Designing a nanobody against the exodeoxyribonuclease 7 small subunit

This site asks a binder to handle mixed chemistry: acidic and basic side chains lie among hydrophobic ones on the helices, next to an N-terminal loop rich in alanine and proline. The target is the exodeoxyribonuclease 7 small subunit of Caulobacter vibrioides.

Target sequence: MTDAANPPADISALSFEEALSQLERIVQELESGQAALERSIDIYERGAALKAHCEKKLEAARLKVEKIVLGQGGAVAAEPAEFN

Starting nanobody (VHH): EVQLVESGGGVVQPGGSLRLSCAASGFLFEVYMMSWVRQAPGKGPEWVSAITGGGSSTYYADSVKGRFTISRDNSKNTLYLQMNSLRPEDTALYYCAKDSGTRGRPRFEISSQGTLVTVSS

In silico complex, binder last:
């Protein structure tokens, strides 16, 4: 049997933009008040997981920017002074 | 409540094609990954294919890759499975499944009888 063919984890497969879009739809659904209590709890839990996923991706992006800034600052004397 | 109604099954010859549909209601369809699961007579359930909520990514079991295509239309709350080049081993009861993803609950919710696909000459 193909264990590699098991379905992937839903939220971890989403891009930041996809996860944000889904989160926005969930918030709209919760604010409408249309869902029963049990369904509201379920979709709230999914919203929390989506939010965590978005935060993880934002933090990764911030770390990449910080590495670029630190690399430029630390390498400034090496790069600008070495005209070829 | 979550309701999933499959249709489109039938009897076809090997090499034939069928398109399955699944009408969904009772939940916010567009934000959940959906899957097709099948169960052949005397065997346990086998996952077949999945598609993300927005439809951007699709996944297939090796046994159907290249022959089956999963799709969804979120404006109609409908999931599809286009099955081409059907083989006798594809004979099974096909179910659509909502990926719940919630701890303490079964991952897949299947709320209907499925639709029967029989491939025989």
């Amino acid at each position: 049997m193909t264990d590699a063919a098991n379905p992937p984890a839903d939220i971890s497969a989403l891009s930041f933009e996809e996860a944000l879009s889904q989160l926005e739809r969930i918030v709209q659904e919760l604010e409408s008040g249309q869902a029963a209590l049990e369904r509201s709890i379920d979709i709230y839990e999914r919203g929390a997981a989506l939010k965590a996923h978005c935060e993880k991706k934002l933090e990764a992006a911030r770390l990449k920017v910080e590495k670029i800034v630190l690399g430029q600052g630390g390498a400034v004397a090496a790069e600008p002074a070495e005209f070829n | 409540e979550v309701q999933l109604v499959e249709s489109g099954g039938g009897v076809v010859q090997p090499g034939g094609s069928l398109r399955l549909s699944c009408a969904a209601s009772g939940f916010l369809f567009e934000v959940y990954m959906m899957s097709w699961v099948r169960q052949a007579p005397g065997k346990g359930p086998e996952w077949v294919s999945a598609i993300t909520g927005g439809g951007s990514s699709t996944y297939y079991a090796d046994s159907v890759k290249g022959r089956f295509t999963i799709s969804r239309d979120n404006s109609k709350n409908t999931l599809y499975l286009q099955m081409n080049s059907l083989r006798p081993e594809d004979t099974a009861l096909y179910y659509c499944a909502k990926d719940s993803g919630t701890r303490g609950r079964p991952r897949f919710e299947i709320s209907s009888q499925g639709t029967l696909v029989t491939v025989s000459s």

Every judgment about binding here comes from a prediction, and the structures too are computed rather than measured. Numbering is sequential along each chain and follows no antibody scheme. Each round is built on and compared with the current lead, initially the starting nanobody.

1. Changing binder Val31 to Ile in CDR1 and Ser56 to Ala in CDR2 has a slightly positive predicted effect. Ile31 keeps valine's packing against target Gln22, Arg25 and Ile26, and the larger side chain also rests on target Arg46. Ala56 gives up a hydrogen bond to target Glu18. Either replacement could be responsible, and both are carried forward.

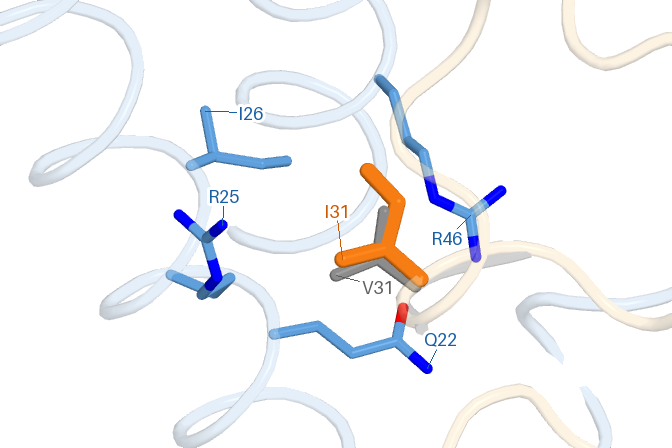
Binder Val31 to Ile beside target Gln22, Arg25, Ile26 and Arg46, with the old side chain gray, the new one orange and target residues blue. The close-ups each come from a single predicted structure, whose polar contacts are dashed; only those that persist from model to model count as bonds in the text.

2. Binder Glu30 to Asp comes with Arg103 to Asp in CDR3, and the predicted effect is positive. The shorter Asp30 retains the salt bridge to target Arg25, while position 103 has no lasting contact before or after. The nanobody shifts, bringing its Trp47 against target Pro8. The local contacts do not explain the gain, but both replacements enter the current lead.

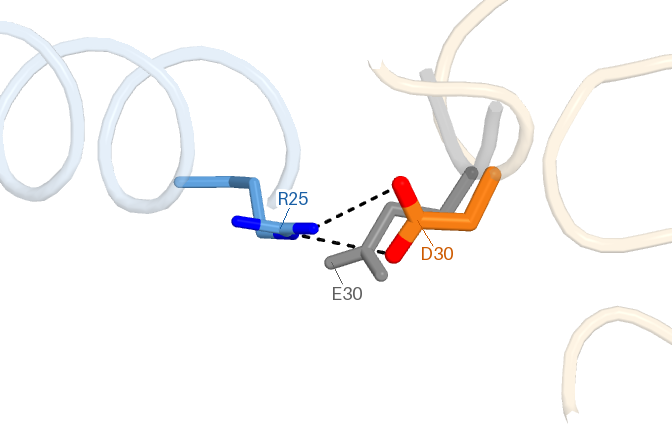
Binder Glu30 to Asp, shown with target Arg25.

3. For binder Tyr32 to Phe, the predicted effect is negative. Both rings lie against target Arg46, so no lost contact accounts for the drop. The tyrosine hydroxyl may simply suit these charged surroundings better, and Tyr32 stays.

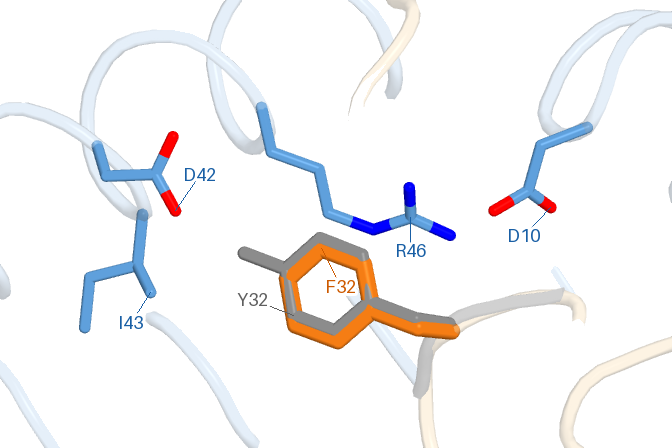
Binder Tyr32 to Phe among target Asp10, Asp42, Ile43 and Arg46.

4. Together, binder Tyr32 to Gln and Asp99 to Glu give a negative predicted effect. Gln32 only grazes target Arg46, where the ring had packed. In CDR3, Glu99 keeps the hydrogen bond to the backbone of target Asp10 and remains near its like charge. Lost aromatic packing is a plausible cause, though not an isolated one, and neither replacement is kept.

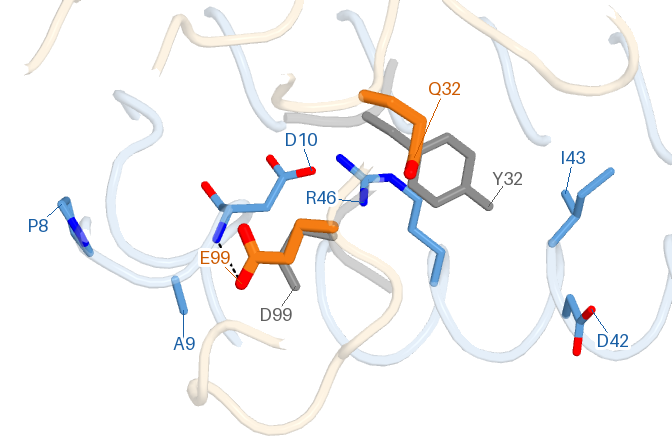
Binder Tyr32 to Gln and Asp99 to Glu, with target Ala9, Asp10 and Arg46.

5. Binder Ile31 to Val and Ala56 to Ser restore two starting residues, with a negative predicted effect. Val31 keeps the backbone hydrogen bonds but stops packing against target Arg46, while Ser56 regains its hydrogen bond to target Glu18. This agrees with round 1 and shows that a restored hydrogen bond does not guarantee a better design. The current lead stands.

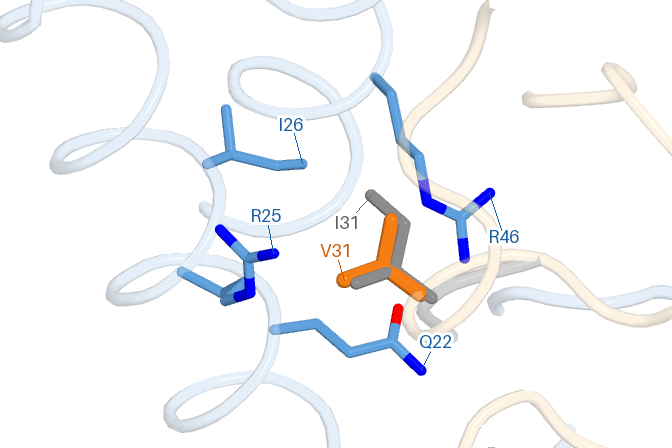
Binder Ile31 to Val against target Gln22, Arg25, Ile26 and Arg46.

6. In the binder's CDR3, Thr102 to Leu and Gly104 to Ile have a negative predicted effect. Leu102 trades threonine's contacts with target Ile11 and Ala49 for Glu45 and Arg46, and Ile104 finds no stable partner. The binder shifts, and its Met33, Trp47 and Ala50 all leave target Pro8. The added bulk may unsettle the loop, and the pair is dropped.

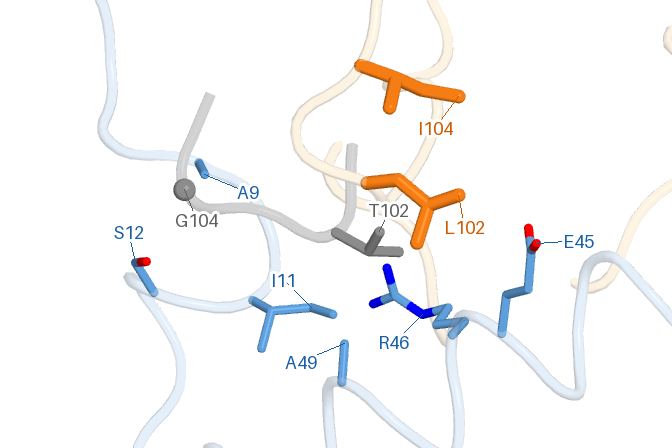
Binder Thr102 to Leu and Gly104 to Ile near target Ile11, Ser12, Glu45, Arg46 and Ala49.

7. The predicted effect of binder Gly101 to Ser with Thr102 to Ile is strongly negative. Ser101 brushes target Ala9, Asp10, Ile11 and Arg46, while Ile102 only skims target Ile11 and Ala49, where threonine had packed. The loop appears less well seated, but this round alone cannot say which replacement is responsible. The current lead is unchanged.

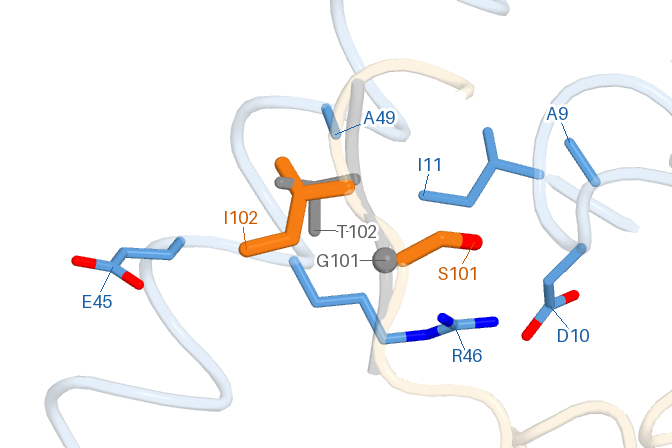
Binder Gly101 to Ser and Thr102 to Ile, with target Asp10, Ile11, Arg46 and Ala49.

8. Taking binder Gly53 to His in CDR2 produces a negative predicted effect. Glycine hardly reaches target Gln22, whereas histidine leans on target Glu18. Elsewhere, binder Ile31 loses target Arg25, and binder Met33 and Trp47 lose target Pro8. The ring seems to gain its contact at the expense of more useful ones, so Gly53 stays.

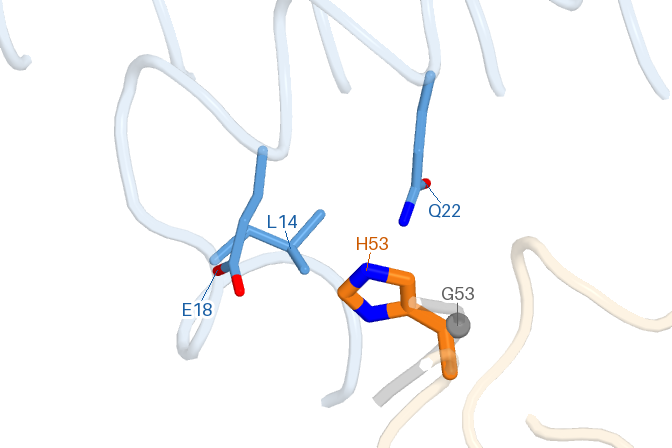
Binder Gly53 to His beside target Leu14, Glu18 and Gln22.

9. With binder Asp30 to Glu, the predicted effect is about neutral. Either acid forms the salt bridge to target Arg25, so length seems to matter little, and Asp30 remains. Since this undoes half of round 2 at no clear cost, that earlier gain probably comes from binder Asp103, perhaps through charge or loop shape.

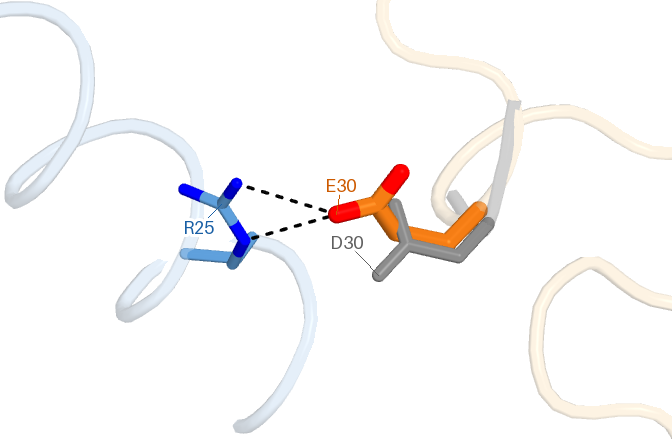
Binder Asp30 to Glu next to target Arg25.

10. Binder Tyr32 to Met and Asp99 to Tyr have a strongly negative predicted effect. Met32 still lies against target Arg46, but Tyr99 hydrogen-bonds to the target backbone at Pro8 instead of Asp10. Binder Met33 also loses its backbone hydrogen bond to target Asp10. Disturbing these bonds may outweigh any relief from separating like charges, although losing the ring at 32 could contribute. Both replacements are discarded.

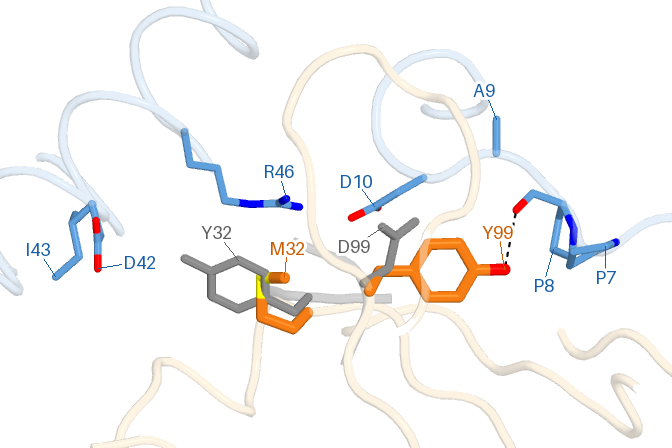
Binder Tyr32 to Met and Asp99 to Tyr around target Pro8, Asp10 and Arg46.

11. When binder Asp30 to Glu is paired with Ala56 to Ser, the predicted effect is negative. The salt bridge to target Arg25 persists, and Ser56 again hydrogen-bonds to target Glu18. Glu30 alone is about neutral, which points to serine as the liability. Its bond may not repay the cost of stripping water from the polar groups. The current lead holds.

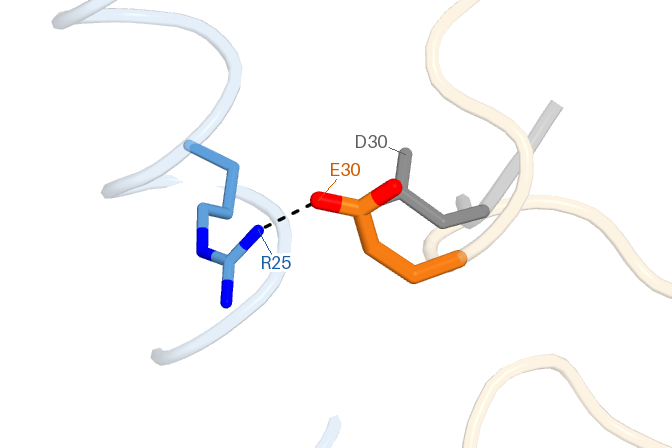
Binder Asp30 to Glu, drawn with target Arg25.

12. On its own, binder Thr102 to Ile has a positive predicted effect. Isoleucine keeps the contact with target Ile11 and exchanges target Ala49 for Arg46. It is beta-branched like threonine but nonpolar, which plausibly suits Ile11 and the hydrocarbon part of the arginine. Ile102 joins the current lead. The round 7 design differs from this one only by Ser101, so its drop traces to that serine.

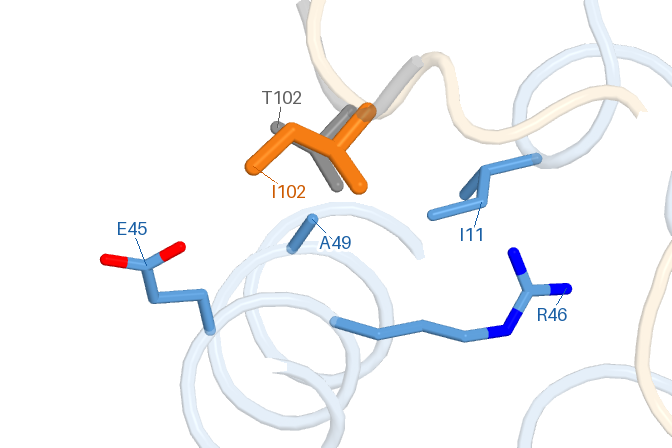
Binder Thr102 to Ile among target Ile11, Glu45, Arg46 and Ala49.

13. Combining binder Gly101 to Ser with Ile102 to Thr gives a strongly negative predicted effect. Ser101 again makes only glancing contacts, and Thr102 rests on target Ala49 without isoleucine's hold on Ile11 and Arg46. Serine fares badly beside either residue, suggesting that the loop needs glycine's small size or backbone freedom. Neither replacement is retained.

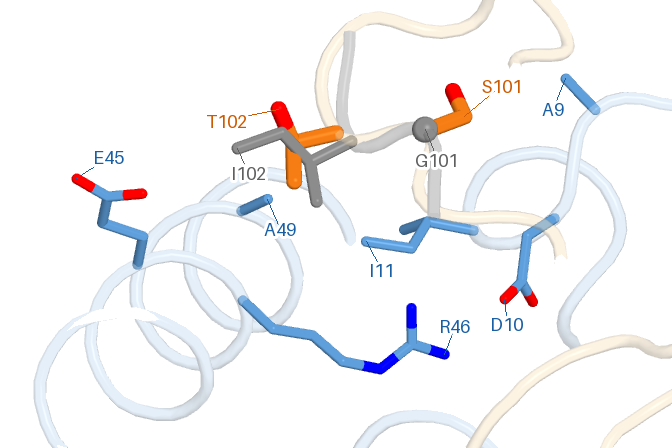
Binder Gly101 to Ser and Ile102 to Thr near target Asp10, Ile11, Arg46 and Ala49.

14. For binder Ile31 to Asn with Gly53 to Ser, the predicted effect is strongly negative. The binder cannot be placed reliably, so its new contacts are unknown. A polar amide may be a poor substitute for isoleucine against target Ile26 and its neighbours, and position 53 may again resist a side chain. The pair is set aside.

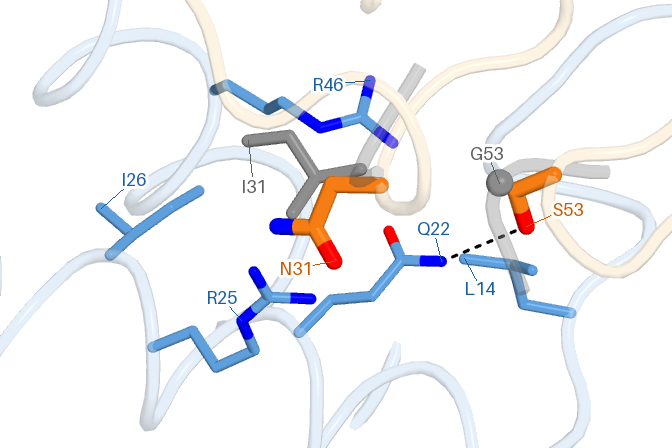
Binder Ile31 to Asn and Gly53 to Ser, with target Leu14, Gln22, Arg25, Ile26 and Arg46.

15. Binder Ile102 to Ser and Pro106 to Glu, both in CDR3, yield a strongly negative predicted effect. Ser102 loses target Ile11 and Arg46, Glu106 loses target Pro7, and the nanobody moves. Removing nonpolar packing is the likely cause, possibly along with losing proline's rigidity, but the two contributions cannot be separated. Ile102 and Pro106 remain.

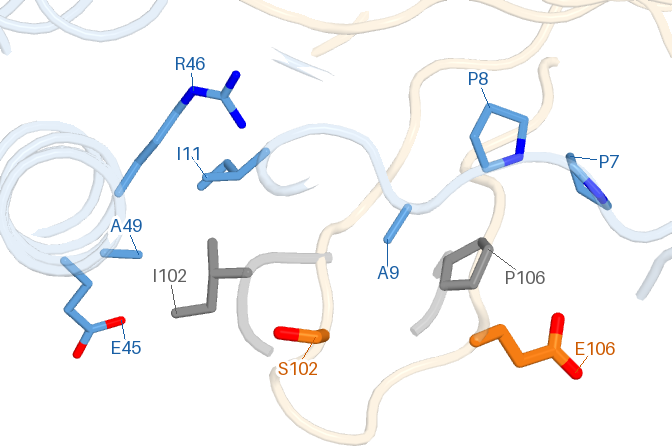
Binder Ile102 to Ser and Pro106 to Glu beside target Pro7, Ile11 and Arg46.

16. The predicted effect of binder Ile31 to Val plus Ile102 to Thr is negative. Val31 no longer packs against target Ile26 or Arg46, and Thr102 swaps target Arg46 for Ala49. Undoing round 12 could explain the drop by itself, so valine's share is uncertain. The current lead keeps both isoleucines.

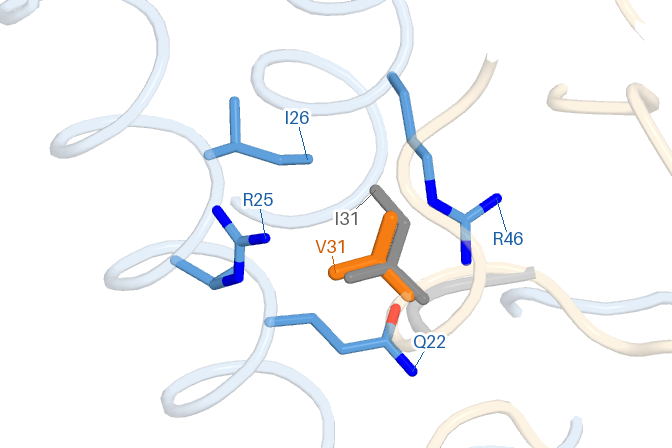
Binder Ile31 to Val, shown with target Gln22, Arg25, Ile26 and Arg46.

17. In CDR1, binder Phe27 to Asp and Met33 to Lys have a strongly negative predicted effect. Beforehand, Phe27 only brushes target Arg39, while Met33 lies against target Pro8 and Asp10; afterwards, no dependable binding arrangement emerges. Lysine might seem a natural partner for Asp10, but it could spoil that packing, or losing Phe27 could destabilize the loop. Neither replacement is kept.

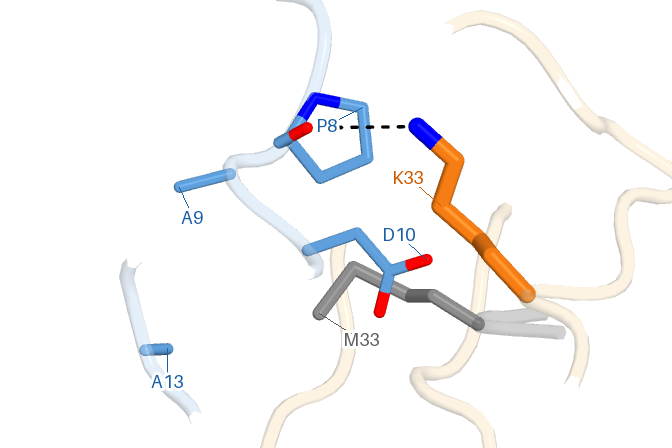
Binder Met33 to Lys near target Pro8, Ala9, Asp10 and Ala13.

The best design overall comes from round 12 and carries Glu30 to Asp, Val31 to Ile, Ser56 to Ala, Thr102 to Ile and Arg103 to Asp. Its predicted binding is far better than that of the start, with moderate confidence in the modelled interface.

Final sequence: EVQLVESGGGVVQPGGSLRLSCAASGFLFDIYMMSWVRQAPGKGPEWVSAITGGGASTYYADSVKGRFTISRDNSKNTLYLQMNSLRPEDTALYYCAKDSGIDGRPRFEISSQGTLVTVSS

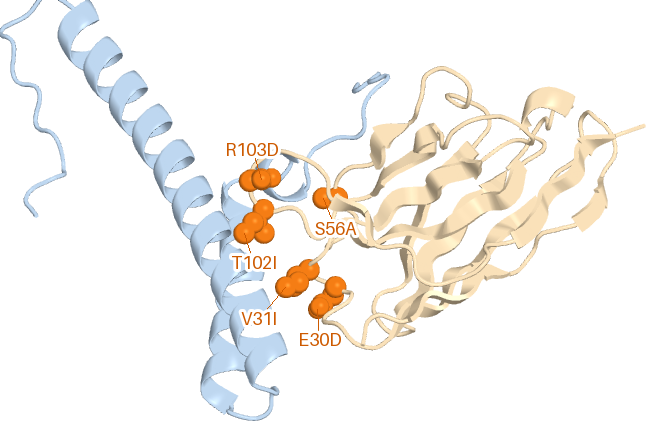
The final complex, with the target pale blue, the binder pale orange and side chains that differ from the start as orange spheres.

Against the target's helices, the predictions favor nonpolar packing around Ile11, Ile26 and Arg46. The binder supplies it with isoleucine at 102, tyrosine at 32 and probably isoleucine at 31, although that position is never changed alone. Either acid at binder position 30 pairs with target Arg25. Alanine is preferred to serine at 56, and aspartate apparently to arginine at 103, despite little direct contact from either.

Toward the target's N terminus, the favored designs keep binder Met33, Trp47, Ala50 and Tyr59 against target Pro8, and binder Pro106 and Phe108 against target Pro7. They also preserve the hydrogen bonds from binder Met33 and Asp99 to target Asp10. The predictions argue against replacing the binder's glycines, most clearly at 101 and also at 53. On the weaker evidence of paired replacements, they also disfavor bulk at 99 or 104 and polar or charged side chains at 27, 31, 33, 102 or 106.